# A minibinder against a major intrinsic protein

The starting design, a 90-residue minibinder, lays three helices against a largely hydrophobic face of its target, a major intrinsic protein from a viral metagenome.

Target: MDGQITLPMKLGVEFVGTIFFLSVIVSTGNWAAIGGALALCAFLGGGISGGHFNPAVTFMFYMKDTIPLTDAGLYVVAQLAGAAVALAAYQNLVVKRIANSR

Starting binder: MSEEKELTKKEFELLEKNLKKMFKFAVEFIIFVVKNGDDNAPAIKIVSKLVNKAMAIAFEFPGDDLLSEEYLEKQDKVLDEFIEELKEAR

Folding the sequences together gives this model.
């Protein structure tokens, strides 16, 4: 029997993809880099998770009956956790390092 | 959607390997940003370069199953390139 893509794998993609995507947002603020980051996330993980990376996207697919409510809820949790990690990493590693380099 | 796709053993192994590299890539990007501090131009440039590599592969697989062994092998190799580009540019 061949393997199937599991829910944890999809949640991992949503979590990691959101970390990368939002790290590009917070570190660059640049429209081209932000758009490129989302494209990279979709390229790398879209075939696995469906490439949501955003609670609004997940909510839309829930309303389309593409994803059940429980999966949608876990997607949102993974995405928000990824956002928190991206911001915490930026503030504690980048901003703090800049301040300490004086 | 999640349970509709059955993978061969090889495809599943490649997918798991690629997932680990996706995590490493995200970590390496954070390290890259840390090393470049207030200067965001390197991050803008590197993301643009990586997108170009991704687009080249995407044009080879238009509309096809993005979980095929061939596609996953190309993703595996390009993920190595992404990680190396970040390490070399920091």

Helix 1 runs from target Met9 past Phe20 to Val94. Helix 2 crosses target Thr28, Gly36 and Leu40, and helix 3 covers target Phe43 and Leu44. All structures and outcomes here are predictions, with no measured affinities behind them.

Each round makes substitutions in the incumbent, the best binder so far, and is compared with it.

## The opening loop and the helical face

Q: Briefly, what do serine 2 to proline and leucine 7 to lysine do to binding?

A: They are predicted to impair it. Position 2 makes no lasting contact either way, but Lys7 loses the backbone hydrogen bond to target Gly3, which may loosen the opening loop.

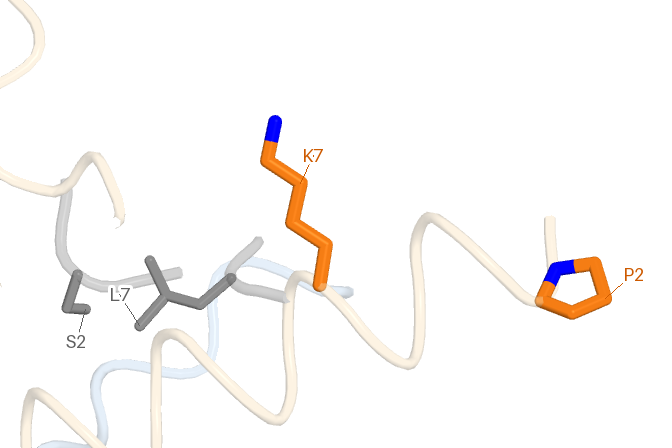
Leucine 7 to lysine and serine 2 to proline, old binder laid onto the new pose; close-ups show old side chains gray, new ones orange and target residues blue, though none is near enough here. These views use one predicted model apiece and draw its polar contacts as dashes; the discussion ignores those that don't recur across predictions.

Q: Do isoleucine 44 to tyrosine and alanine 54 to tyrosine reduce binding?

A: Yes, sharply, in the prediction. Tyr44 keeps target Asn30 but loses Thr28, and Tyr54 loses target Phe43. The rings may be too bulky for this face of helix 2.

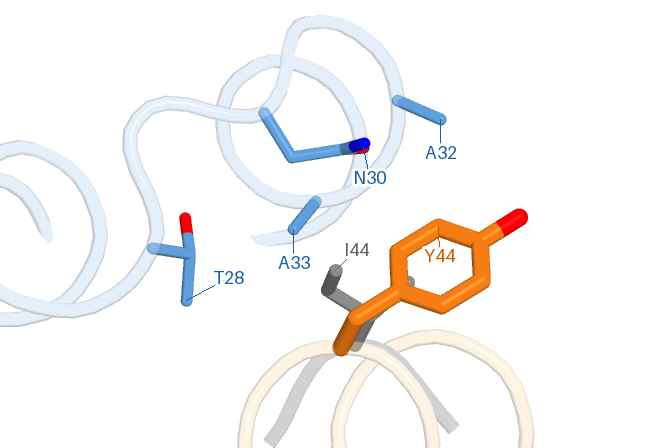
Isoleucine 44 to tyrosine, with target Thr28, Asn30, Ala32 and Ala33.

Q: With glutamate 3 to tyrosine and valine 78 to proline, is the binder stronger or weaker?

A: Much weaker, as modelled. Tyr3 reaches target Gly50, but Pro78 loses target Phe43. Proline lacks a backbone hydrogen-bond donor and may distort helix 3.

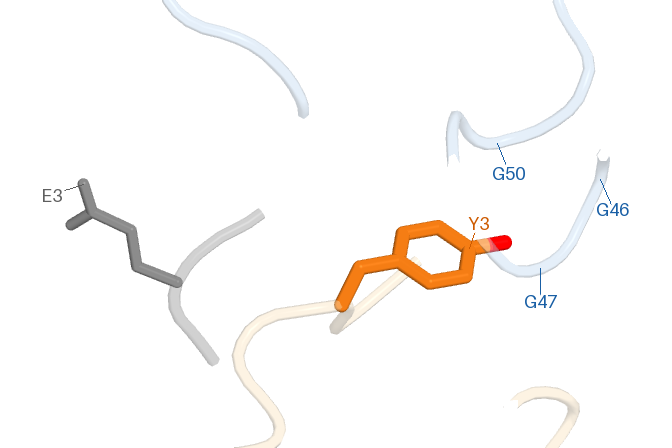
Glutamate 3 to tyrosine, old binder laid onto the new pose, with target Gly46, Gly47 and Gly50.

Q: Are alanine 26 to valine and leucine 79 to phenylalanine worth pursuing?

A: Not for predicted binding, which is about unchanged. Val26 settles against target Val16, Ile19 and Phe20, and Phe79 keeps target Leu44. Binder Phe82 loses target Leu40, perhaps offsetting the gain. The incumbent stays.

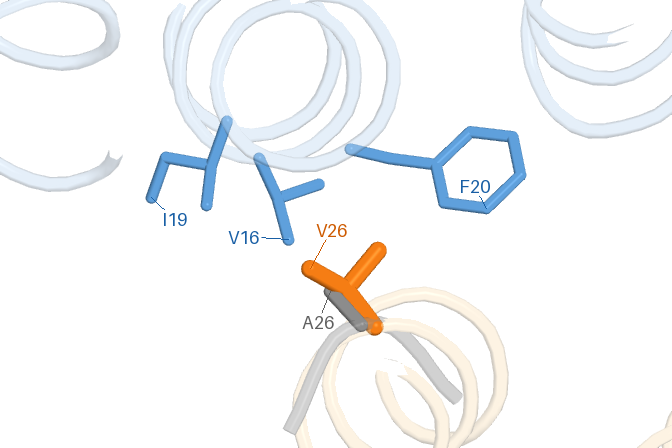
Alanine 26 to valine, with target Val16, Ile19 and Phe20.

## Along the helices

Q: Consider lysine 9 to proline, glutamate 16 to phenylalanine and isoleucine 30 to threonine. Do they raise, lower or preserve binding?

A: They lower predicted binding. Phe16 only grazes target Met9, where glutamate rested, and the smaller, polar Thr30 loses target Ala89. Pro9, formerly a lysine skimming target Asp2, may also unsettle helix 1.

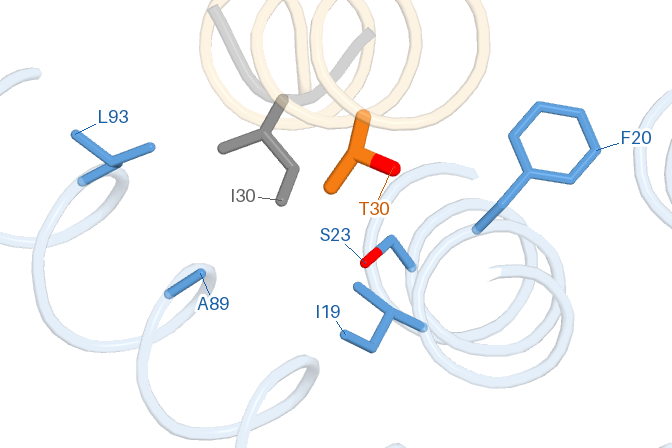
Isoleucine 30 to threonine, with target Ile19, Phe20, Ser23, Ala89 and Leu93.

Q: Briefly, how do valine 33 to alanine and aspartate 64 to serine affect binding?

A: They impair it badly in the model. Alanine no longer reaches target Ser27 and Val94. Position 64 stays off the target, making the shortened side chain at 33 the likelier cause.

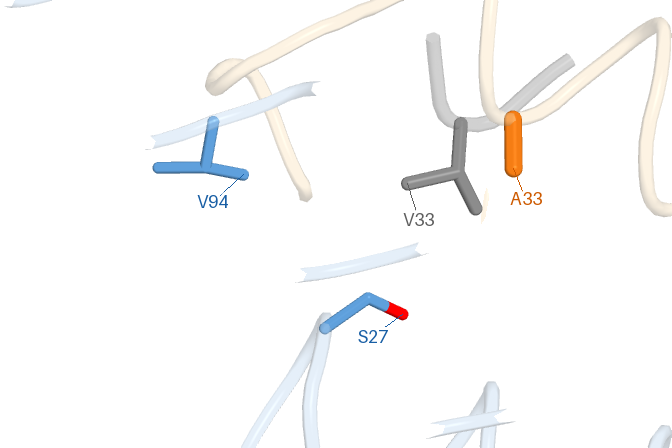
Valine 33 to alanine, with target Ser27 and Val94.

Q: Do tyrosine 71 to aspartate and leucine 79 to proline reduce binding?

A: Yes, a steep drop is predicted, and the binder cannot be placed reliably. Tyr71 had brushed target Phe43 and Leu79 had covered target Leu44. A new charge and a proline may both disturb helix 3.

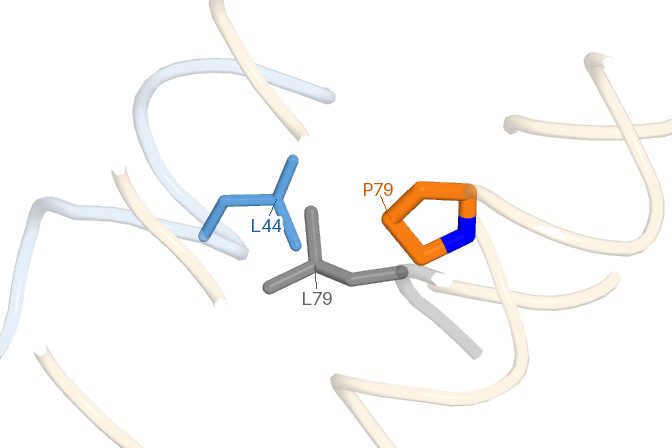
Leucine 79 to proline, with target Leu44.

Q: Is the binder stronger or weaker with leucine 7 to phenylalanine, methionine 22 to asparagine and isoleucine 44 to leucine?

A: Far weaker, by prediction. Phe7 keeps its backbone bond and adds contact with target Ile5. Asn22 hydrogen-bonds to the backbone of target Leu44, but brings a polar group into oily surroundings, which may be costly. Leu44 of the binder trades target Thr28 and Asn30 for Ala32 and Ala33.

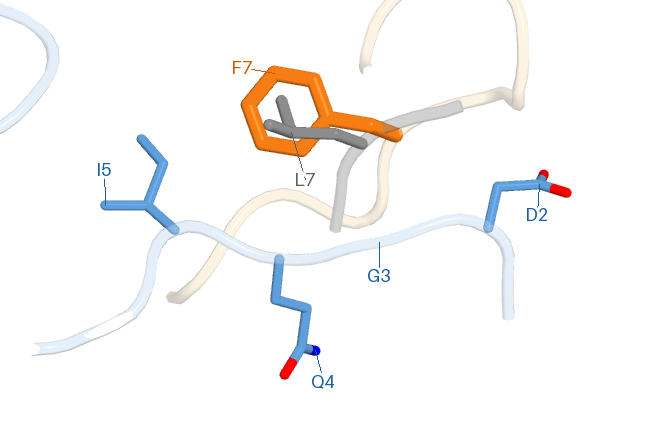
Leucine 7 to phenylalanine, with target Asp2, Gly3, Gln4 and Ile5.

## The target's N-terminus and Phe43

Q: Are phenylalanine 12 to leucine, alanine 54 to glutamate and phenylalanine 82 to tyrosine worth pursuing?

A: No, modelled binding is far worse, with no trustworthy placement. Phe12 had covered target Gly3 and Met9, Ala54 target Phe43, and Phe82 target Leu40 and Leu44. Added charge and polarity plausibly suit that hydrophobic patch poorly.

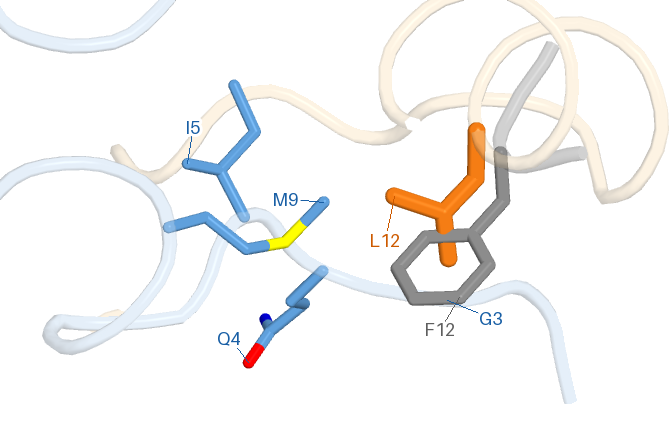
Phenylalanine 12 to leucine, variant laid onto the earlier pose, with target Gly3, Gln4, Ile5 and Met9.

Q: Consider glutamate 6 to threonine, valine 33 to histidine and alanine 54 to leucine. Where does binding go?

A: Far down in the prediction, and the pose is uncertain. Glu6 had hydrogen-bonded to target Gln4. The larger residues at 33 and 54 may crowd target Val94 and Phe43.

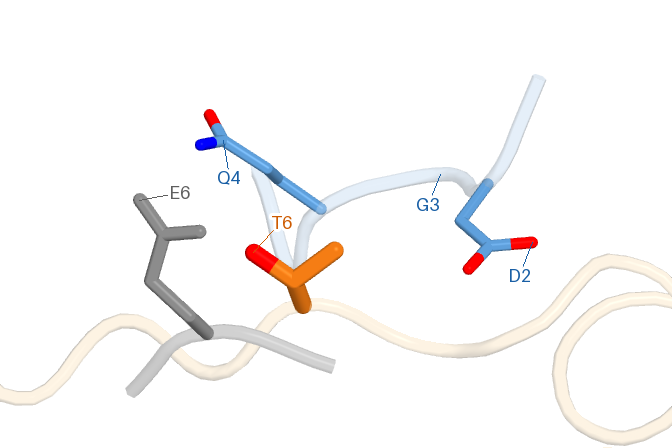
Glutamate 6 to threonine, with target Asp2, Gly3 and Gln4.

Q: Briefly, what about glutamate 6 to phenylalanine and isoleucine 44 to phenylalanine?

A: They greatly impair predicted binding. Phe6 sheds the like-charge pairing with target Asp2, but also the hydrogen bond to Gln4. Phe44 loses target Thr28, as tyrosine and leucine did, suggesting that isoleucine's shape matters.

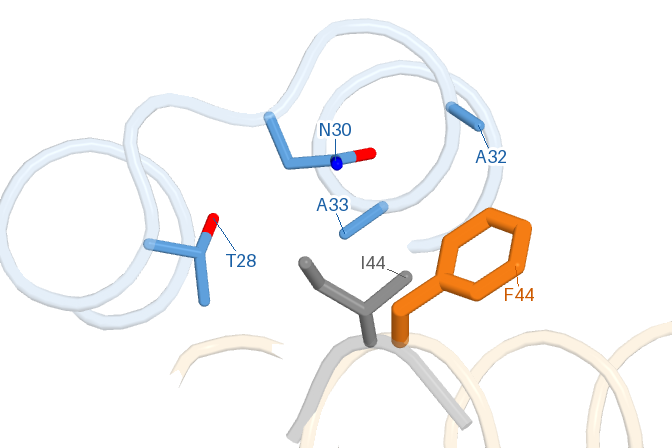
Isoleucine 44 to phenylalanine, with target Thr28, Asn30, Ala32 and Ala33.

Q: Do glutamate 6 to aspartate and valine 78 to glutamate reduce binding?

A: Yes, heavily, as computed. Asp6 still hydrogen-bonds to target Gln4, though it packs less closely. Glu78, like proline earlier, loses target Phe43, whose ring probably prefers a nonpolar neighbour.

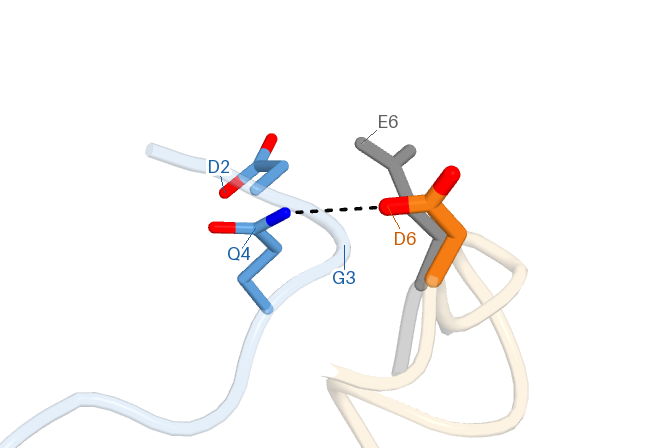
Glutamate 6 to aspartate, with target Asp2, Gly3 and Gln4.

## Helix 1 and its neighbours

Q: Which describes phenylalanine 23 to glycine, phenylalanine 29 to tyrosine and leucine 66 to glutamate together: a stronger binder or a weaker one?

A: A stronger predicted binder, and all three carry forward. Tyr29 keeps the ring contacts with target Phe20, Ser23 and Val24 and adds a hydrogen bond to Ser27. Gly23 nearly lets go of target Val16, and position 66 stays clear of the target. The new bond is a plausible cause, though untested alone.

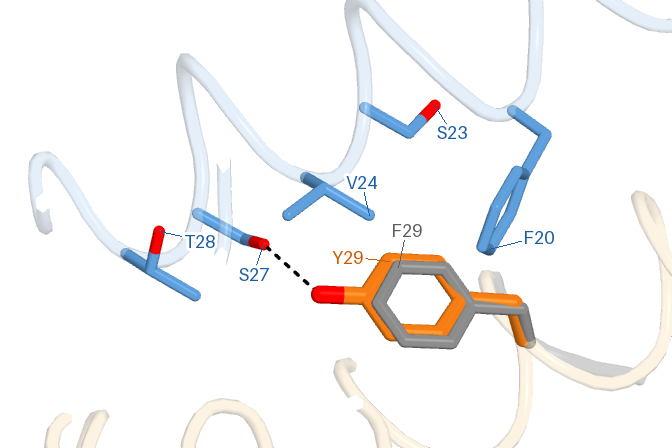
Phenylalanine 29 to tyrosine, with target Phe20, Ser23, Val24, Ser27 and Thr28.

Q: Are alanine 26 to glycine and valine 51 to tryptophan worth pursuing?

A: No, expected binding is much worse. Gly26 gives up light contact with target Val16, Ile19 and Phe20. Trp51 keeps target Gly36 but trades Leu40 for Ala39, and may be too large to lie flat.

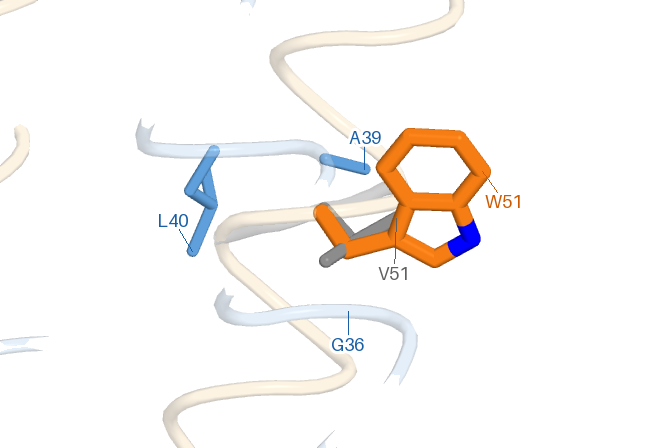
Valine 51 to tryptophan, with target Gly36, Ala39 and Leu40.

Q: Consider leucine 7 to methionine and alanine 26 to arginine. Is binding raised, lowered or preserved?

A: Greatly lowered, in the model. Met7 keeps the backbone bond to target Gly3 and touches Ile5. Arg26 presses against target Val16 and Phe20, a hydrophobic site that tolerated valine but probably resists charge.

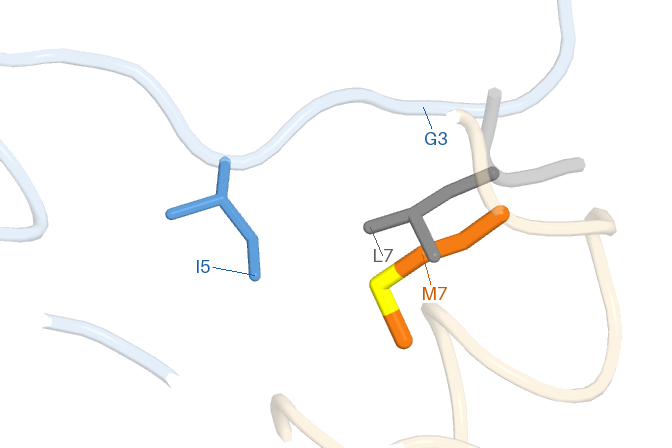
Leucine 7 to methionine, with target Gly3 and Ile5.

Q: Briefly, what do leucine 19 to isoleucine and glutamine 75 to lysine do to binding?

A: They improve predicted binding, and both are kept. Ile19 retains target Met9 and adds Val13 and Ile48, while binder Met22 gains target Val13 and Val16. Position 75 shifts its hydrogen bond from the backbone of target Leu44 to that of Phe43. Snugger packing may explain the gain, but neither substitution is isolated.

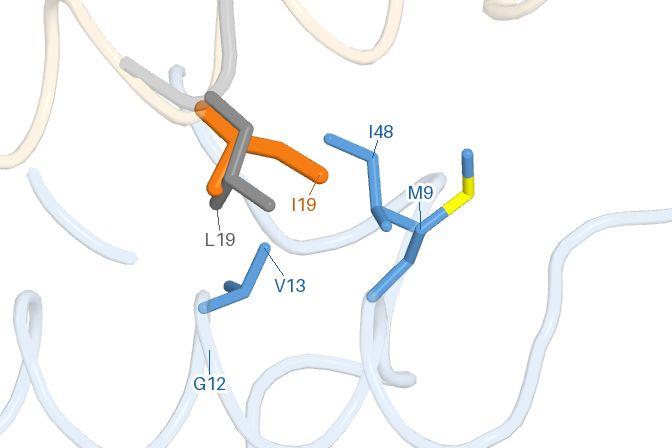
Leucine 19 to isoleucine, with target Met9, Gly12, Val13 and Ile48.

## What the target wants

The best design carries Ile19, Gly23, Tyr29, Glu66 and Lys75. It is predicted to bind better than the start, with a confidently modelled interface.

Final binder: MSEEKELTKKEFELLEKNIKKMGKFAVEYIIFVVKNGDDNAPAIKIVSKLVNKAMAIAFEFPGDDELSEEYLEKKDKVLDEFIEELKEAR

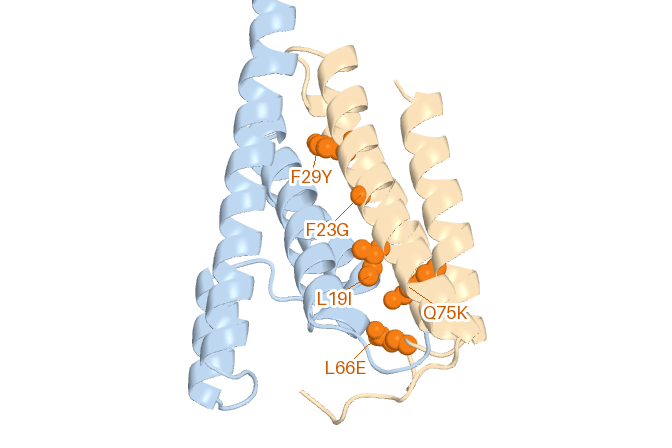
The final complex, target pale blue and binder pale orange, with side chains that differ from the start as orange spheres.

Since substitutions came in groups, single-position lessons are inferences. The predictions favor a hydrophobic stripe on helix 1: Ile19 and Met22 against target Val13, a small nonpolar residue at 26, Ile30 against target Ala89, and Val33 against target Val94. Helix 2 appears to need Ile44 against target Thr28, and compact Val51 and Ala54. Helix 3 suits nonpolar residues at 78, 79 and 82, near target Leu40, Phe43 and Leu44.

Favored polar contacts have specific partners: Tyr29 with target Ser27, Lys75 with the backbone of target Phe43, and the backbone of Leu7 with target Gly3. The predictions argue against prolines in helices, charges pressed into hydrophobic patches, and bulky rings on the contact face of helix 2.